Fitting a nanobody to a SnoaL-like protein

How does a binder hold a surface that is both greasy and charged? The site on this SnoaL-like domain-containing protein puts the hydrophobic side chains of a helix beside a strand bearing two glutamates. A nanobody has to cover the nonpolar parts while giving the charges either partners or access to water.

Target sequence: MSDFDQMGIIVDWVDACRKGDIAALLDLYADDAQLECTCEGARRYRGRSEIEAYWQPRLSAFSLAGFGLEEIHPAPHGVHLEYSVAGALRIQASFGFSPDGKIRTTLCEPALQNAHDGCAC

Starting nanobody: EVQLVESGGGLVKPGGSLRLSCAASGFTFSLYAMAWFRQAPGKEREFVSAIFNGGYAYYADSVKGRFTISRDNAKNSLYLQMNSLRAEDTAVYYCARRPGNRISSRADRFQYWGQGTLVTVSS

A model of the two together, with the target as the first chain:
């Protein structure tokens, strides 16, 4: 799968987050996807059910507080994204993909300057 | 020397269409993501749309479905097709570039700007 296709998938991911559209967001994930959030220690979420439970309350919060694309670009093993919540909290996200174009891995980390309490992974 | 020159602005009635162009020179156009921003009177520059070097595009919510960004790498040109124009689309539109094939919605991440082209949407 080309870098072009992968970056398009992450644009759709950002759009789903901006709209608070959990169904659109989950459609981008593989059935066996996993997500790791390192904001307050490593927490791992496996499969669509756990990933839905992870994102649903967060997407509701993003819709109210504001969600912004800071940067998106290709990375050696997928796509790297930086986004913001409430105009201030910065999150780095790294995405890996299945061969059929679904998100298989998501690693969310706080930006260096906001590694405490404000993480919205 | 990097140069970006916009054209195609003008006066148009609500519901009308315009096509903006940006002629790029002084760099290898096909290696870079490109963006359109706009600035209405009394406001800060606002993200409109961006496009990766391969043609995949990202849009601000306010213009998605009405505006289409495109590029022609052979002609070193960036375009913005604006349909269903509204009074709130009135602004000076800017073509912008930053390092690499990188999309951002933040104006402060862009180093190179054109002079702008004025779009006025009025009855």
């Amino acid at each position: 799968m080309s870098d072009f296709d992968q970056m398009g998938i992450i644009v759709d991911w950002v759009d789903a987050c901006r709209k608070g559209d959990i169904a659109a967001l989950l459609d981008l994930y593989a059935d066996d996807a996993q997500l790791e959030c390192t904001c307050e220690g490593a927490r791992r979420y496996r499969g669509r059910s756990e990933i839905e439970a992870y994102w649903q309350p967060r997407l509701s919060a993003f819709s109210l507080a504001g969600f912004g694309l800071e940067e998106i670009h290709p990375a050696p093993h997928g796509v790297h994204l930086e986004y913001s919540v409430a105009g201030a909290l910065r999150i780095q996200a790294s995405f890996g993909f299945s061969p059929d174009g679904k998100i298989r891995t998501t690693l969310c980390e706080p930006a260096l300057q906001n590694a405490h309490d404000g993480c919205a992974c | 020397e990097v140069q970006l020159v916009e054209s195609g602005g003008g006066l148009v009635k609500p519901g009308g269409s315009l096509r903006l162009s940006c002629a790029a020179s002084g760099f290898t156009f096909s290696l870079y993501a490109m963006a359109w921003f706009r600035q209405a009177p009394g406001k800060e520059r606002e993200f409109v749309s961006a496009i990766f070097n391969g043609g995949y595009a990202y849009y601000a919510d306010s213009v998605k479905g009405r505006f289409t960004i495109s590029r022609d790498n052979a002609k070193n040109s960036l375009y913005l097709q604006m349909n269903s124009l509204r009074a709130e689309d009135t602004a000076v539109y800017y073509c912008a570039r930053r390092p690499g094939n990188r999309i951002s919605s933040r104006a402060d991440r862009f180093q190179y700007w054109g002079q702008g082209t004025l779009v006025t949407v009025s009855s």

The nanobody's CDR2 loop lies mainly against the helix, and CDR3 runs along the strand. Numbering is sequential along each chain, and every mutation is in the binder. All structures and binding effects here are inferred by computation, not measured. Each trial builds on the best design so far and is compared with it, and only improvements are kept.

Trial 1. What does G55T + R102D do?

Result: Predicted binding is greatly reduced. In CDR3, R102 forms a salt bridge with target E71 and a hydrogen bond with target H73, while G55 in CDR2 only grazes target F4. The variant cannot be placed reliably. Aspartate may repel E71, but the two mutations are not separated.

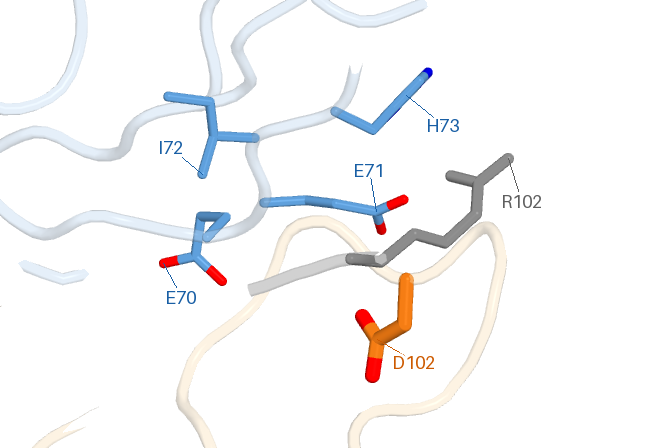
R102D overlaid on the earlier pose near target E71 and H73, with the old side chain gray, the new one orange and target residues blue. Dashes in these pictures mark polar contacts in a single prediction; the text follows the consensus of the predictions, so the two can differ.

Trial 2. How does Y56F + Y58R fare in CDR2?

Result: It ranks far worse, with no dependable pose. Y56 rests on target F4 and G8, and Y58 covers target V14, R18 and L69 while hydrogen bonding to R18. An arginine at 58 could be repelled by R18, though the hydroxyl lost at 56 may also matter.

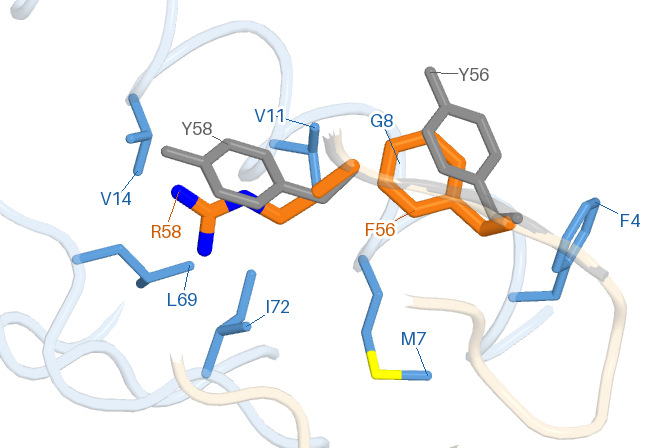
Y56F + Y58R overlaid on the earlier pose near target F4, G8, V14 and L69.

Trial 3. What about F52R, also in CDR2?

Result: Predicted binding drops sharply. F52 sits among target M7, V11 and I72, all nonpolar. The variant's placement is uncertain, but burying a charge there is probably costly.

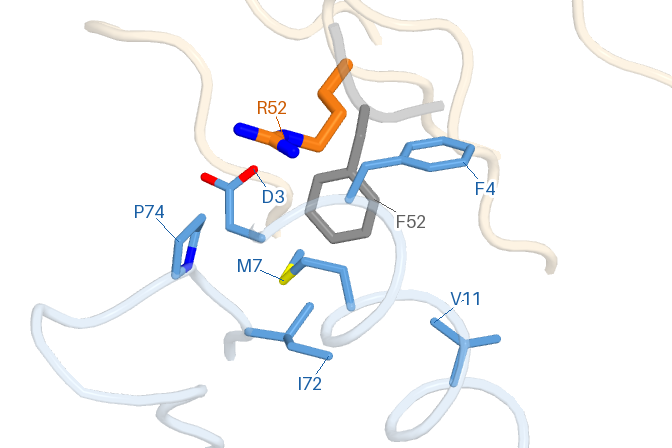
F52R beside target M7, V11 and I72.

Trial 4. What happens with the smaller ring of Y58H?

Result: The design ranks worse and lacks a clear pose. Histidine probably cannot match tyrosine in covering target V14 and L69 while also bonding to target R18.

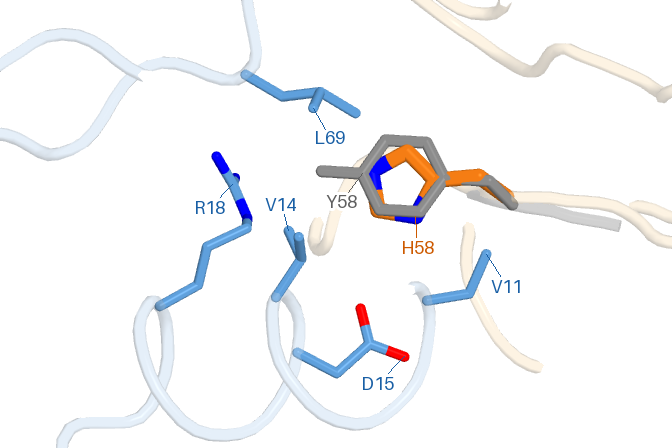
Y58H beside target V14, R18 and L69.

Trial 5. How does CDR3 respond to N101G?

Result: Predicted binding is reduced. N101 only brushes target M7, I72, H73 and P74, and the variant has no settled pose, so contacts explain little. Glycine may make the loop too flexible.

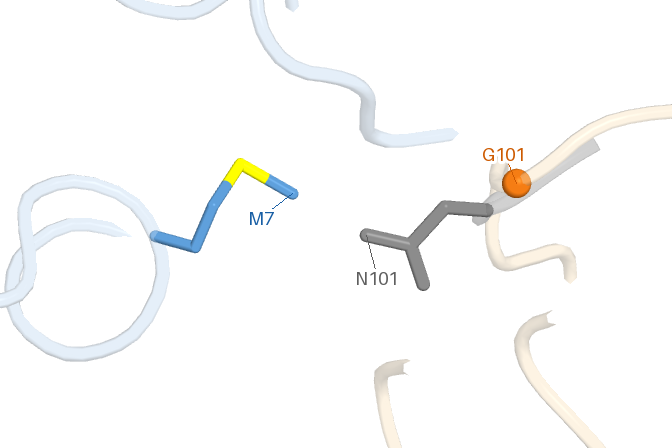
N101G near target M7.

Trial 6. Where does F52L + G55E rank?

Result: It ranks worse, and its contacts are uncertain. Leucine offers less surface than phenylalanine to target M7, V11 and I72, while glutamate adds bulk and charge near target F4. Either could be responsible.

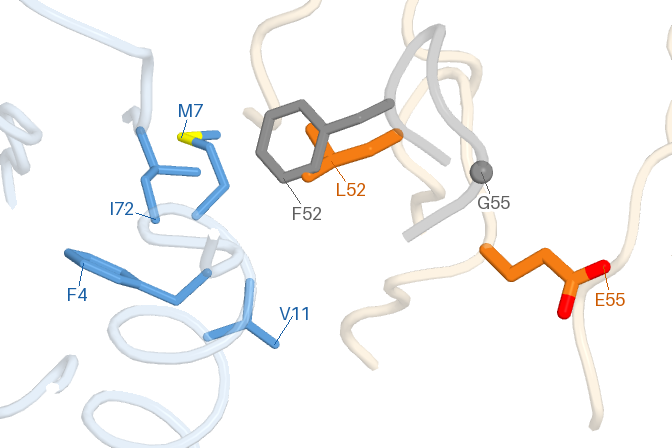
F52L + G55E near target F4, M7, V11 and I72.

Trial 7. What comes of Y58F + I103L?

Result: Predicted binding is reduced, and no reliable pose emerges. Phenylalanine lacks tyrosine's hydroxyl for bonding to target R18. I103 in CDR3 pairs its backbone with target I72, and leucine's different branching might disturb that fit.

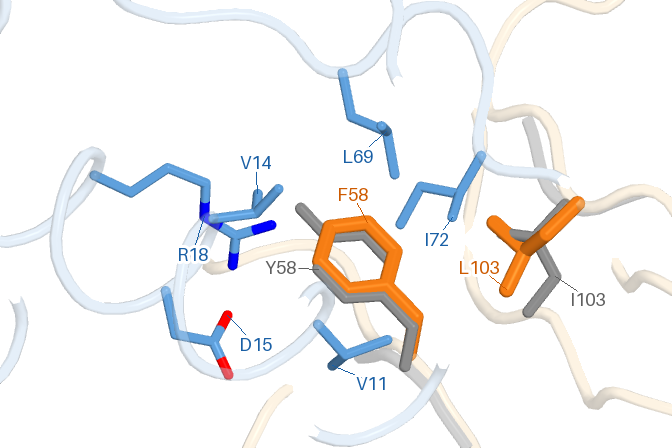
Y58F + I103L near target R18, L69 and I72.

Trial 8. And Y56L + I103K?

Result: This pair ranks far worse and cannot be positioned with confidence. It removes the ring lying on target F4 and G8 and introduces a charge near the nonpolar target I72. Their shares of the loss are unknown.

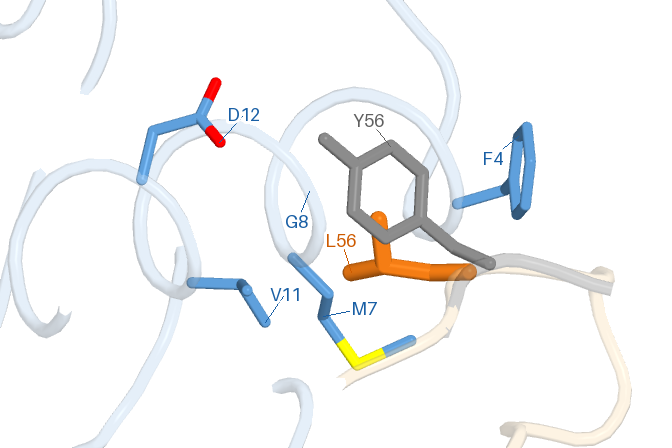
Y56L overlaid on the earlier pose near target F4, M7 and G8.

Trial 9. What does Y56H do?

Result: Predicted binding is improved, and the mutation is kept. Histidine gives up tyrosine's contact with target F4, stays against G8 and gains a hydrogen bond to D5. A smaller polar side chain seems to suit this end of the target helix.

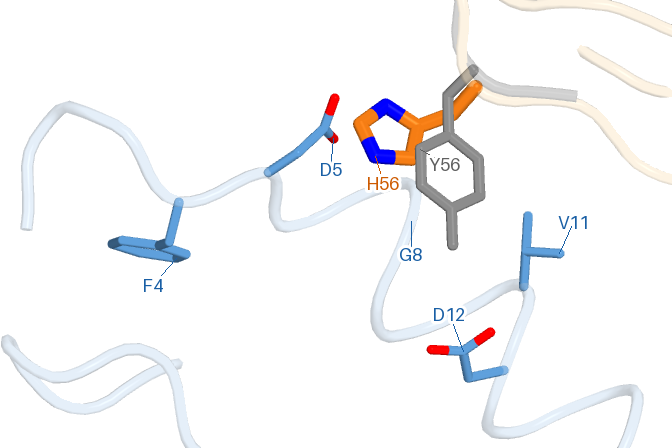
Y56H beside target F4, D5 and G8.

Trial 10. How does H56T + S105T compare?

Result: It ranks better, and both mutations carry forward. T56 trades the contacts with target D5 and G8 for one with M7. In CDR3, T105 keeps serine's hydrogen bond to the backbone of target L69, adds packing against that residue and pairs backbones with target E70. Binder I103 also settles against target I72. Threonine's branched side chain favors extended backbones, which may help, but neither mutation is tested alone.

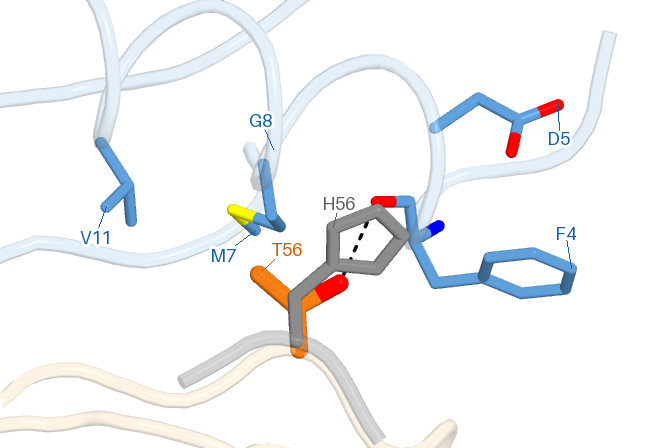
H56T near target D5, M7 and G8.

Trial 11. What is the effect of N101A?

Result: The design ranks worse. Both residues merely skim target H73 and P74, and binder R109 loses an unfavorable approach to target R90, so the contacts do not explain the decline.

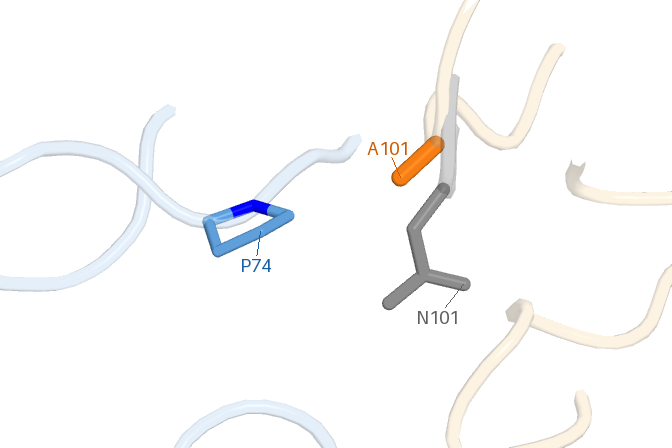
N101A near target P74.

Trial 12. What about Y58D + S104N?

Result: Predicted binding is greatly reduced, leaving no trustworthy pose. Aspartate could attract target R18 but has no ring to cover target V14 and L69. Asparagine may also upset the hydrogen bond from S104 in CDR3 to the backbone of target E70.

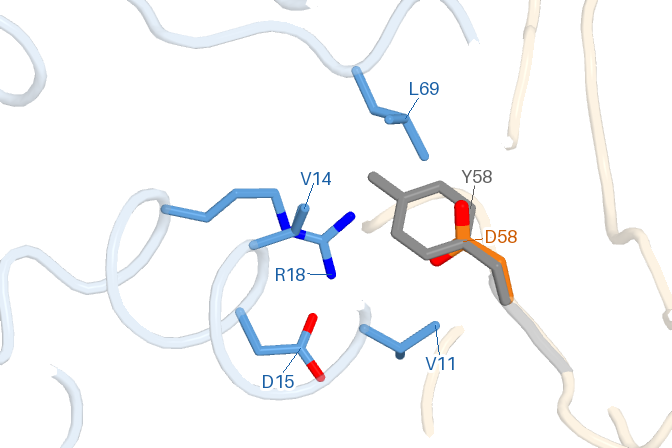
Y58D overlaid on the earlier pose near target V14, R18 and L69.

Trial 13. How does N101D fare?

Result: Predicted binding is essentially unchanged, and N101 stays. The light contact with target H73 and P74 persists, though binder Y59 loses its backbone hydrogen bond to target R18. Aspartate resembles asparagine in shape and may support the loop in a way glycine and alanine cannot.

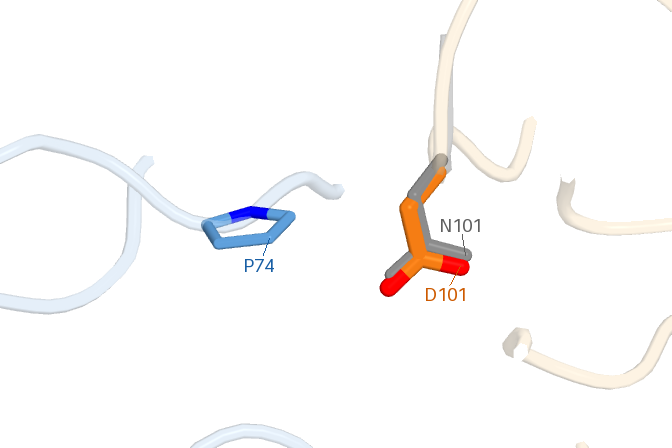
N101D near target P74.

Trial 14. Where does Y58W + R106K land?

Result: It ranks worse. Tryptophan spreads onto target V11 and D15 but loses the hydrogen bond to R18, and binder T56 shifts from target M7 to V11. In CDR3, K106 keeps the salt bridge with target E70 and avoids target R90. The lost hydrogen bond is a plausible cause, though not an isolated one.

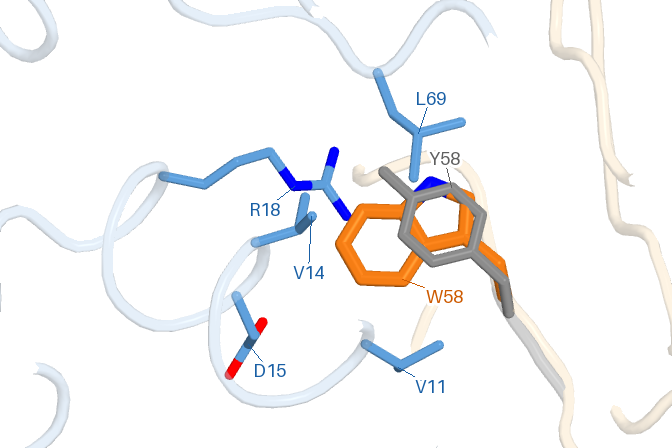
Y58W beside target V11, V14, D15, R18 and L69.

Trial 15. What follows from R102D + R106Y?

Result: Predicted binding falls steeply, and the pose is unresolved. The two arginines form salt bridges with target E71 and E70, which neither replacement can do. As in trial 1, aspartate facing this acidic strand may add repulsion.

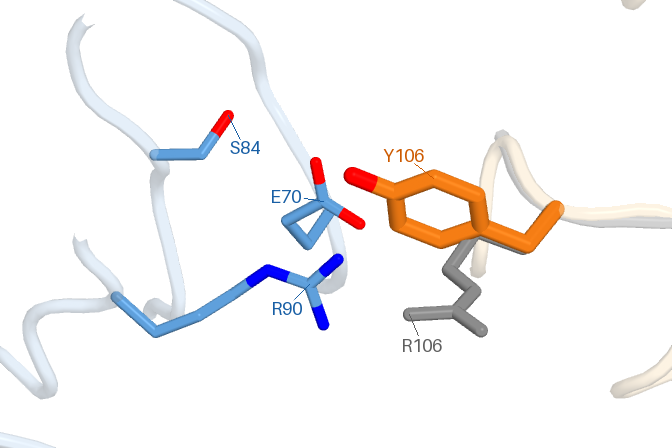
R106Y overlaid on the earlier pose near target E70, S84 and R90.

Trial 16. What does L31D do in CDR1?

Result: The design ranks better, so D31 is kept. Neither residue touches the target consistently, and the contacts offer no explanation. Aspartate may simply suit a water-facing position better than leucine.

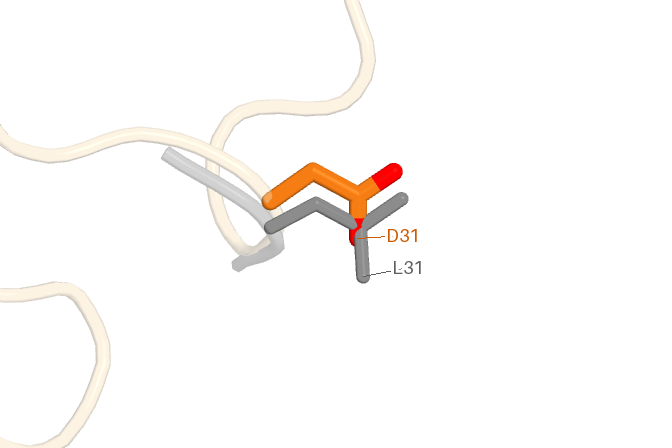
L31D, with no target residue close enough to draw.

Trial 17. How does R98G + R102T fare in CDR3?

Result: Predicted binding is improved, and both mutations are kept. Both salt bridges from these arginines to target E71 disappear. G98 makes no lasting contact, while T102 lies against target E71 and H73. Binder S104 now hydrogen bonds to E71 and binder R109 presses against it, although R106 and R109 lose salt bridges to target E70 and E82, respectively. Removing two bulky, like-charged side chains may let the loop fit more closely.

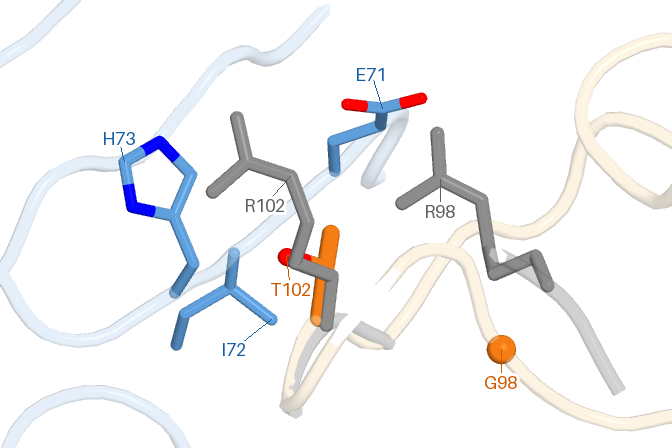
R98G + R102T near target E71, I72 and H73.

Trial 18. What happens with I103F + S104T?

Result: It ranks far worse. F103 keeps the backbone bond to target I72 and reaches target L69, and binder Y58 gains contact with target V11. However, T104 bonds to the backbone of target E70 instead of to E71, and binder R109 no longer presses against E71. Extra bulk may disturb the loop, but these shifts hardly explain so large a drop.

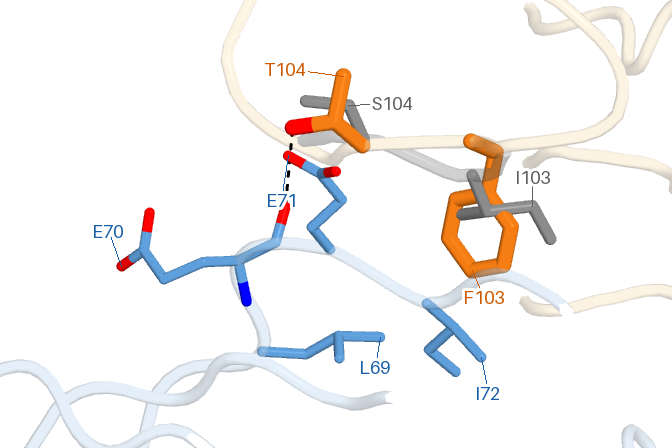
I103F + S104T beside target L69, E70, E71 and I72.

The best design overall comes from trial 17 and carries L31D + Y56T + R98G + R102T + S105T. It ranks far better than the start, and its interface is predicted with confidence.

Final nanobody: EVQLVESGGGLVKPGGSLRLSCAASGFTFSDYAMAWFRQAPGKEREFVSAIFNGGTAYYADSVKGRFTISRDNAKNSLYLQMNSLRAEDTAVYYCARGPGNTISTRADRFQYWGQGTLVTVSS

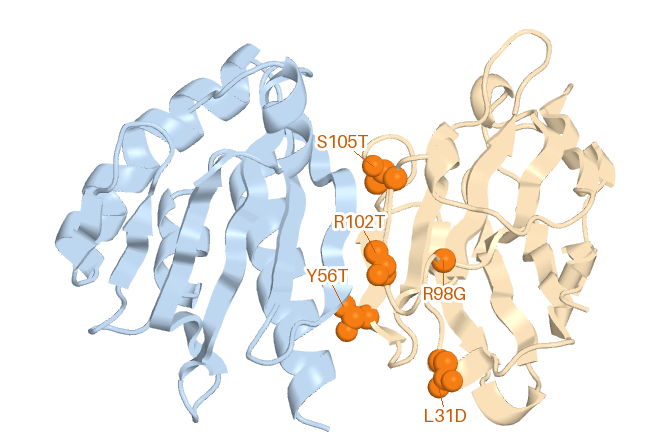
The final complex, with the target pale blue, the binder pale orange and side chains that differ from the start as orange spheres.

Against the helix, the predictions favor two aromatic anchors: binder F52 on target M7 and I72, and binder Y58 on target V14, R18 and L69, with its hydrogen bond to R18. Position 56 suits a smaller polar residue, and framework D61 and K64 pair with target R18 and D15.

Along the strand, they favor backbone pairing through the branched I103 and T105, with compact polar T102 and S104 and a salt bridge from R109 surrounding target E71. At the margins, they prefer asparagine or aspartate at binder position 101 and aspartate at 31. They argue against a charge at 52 or replacing Y58 and, from paired mutations only, against an acid at 102 or extra bulk at 103 and 104.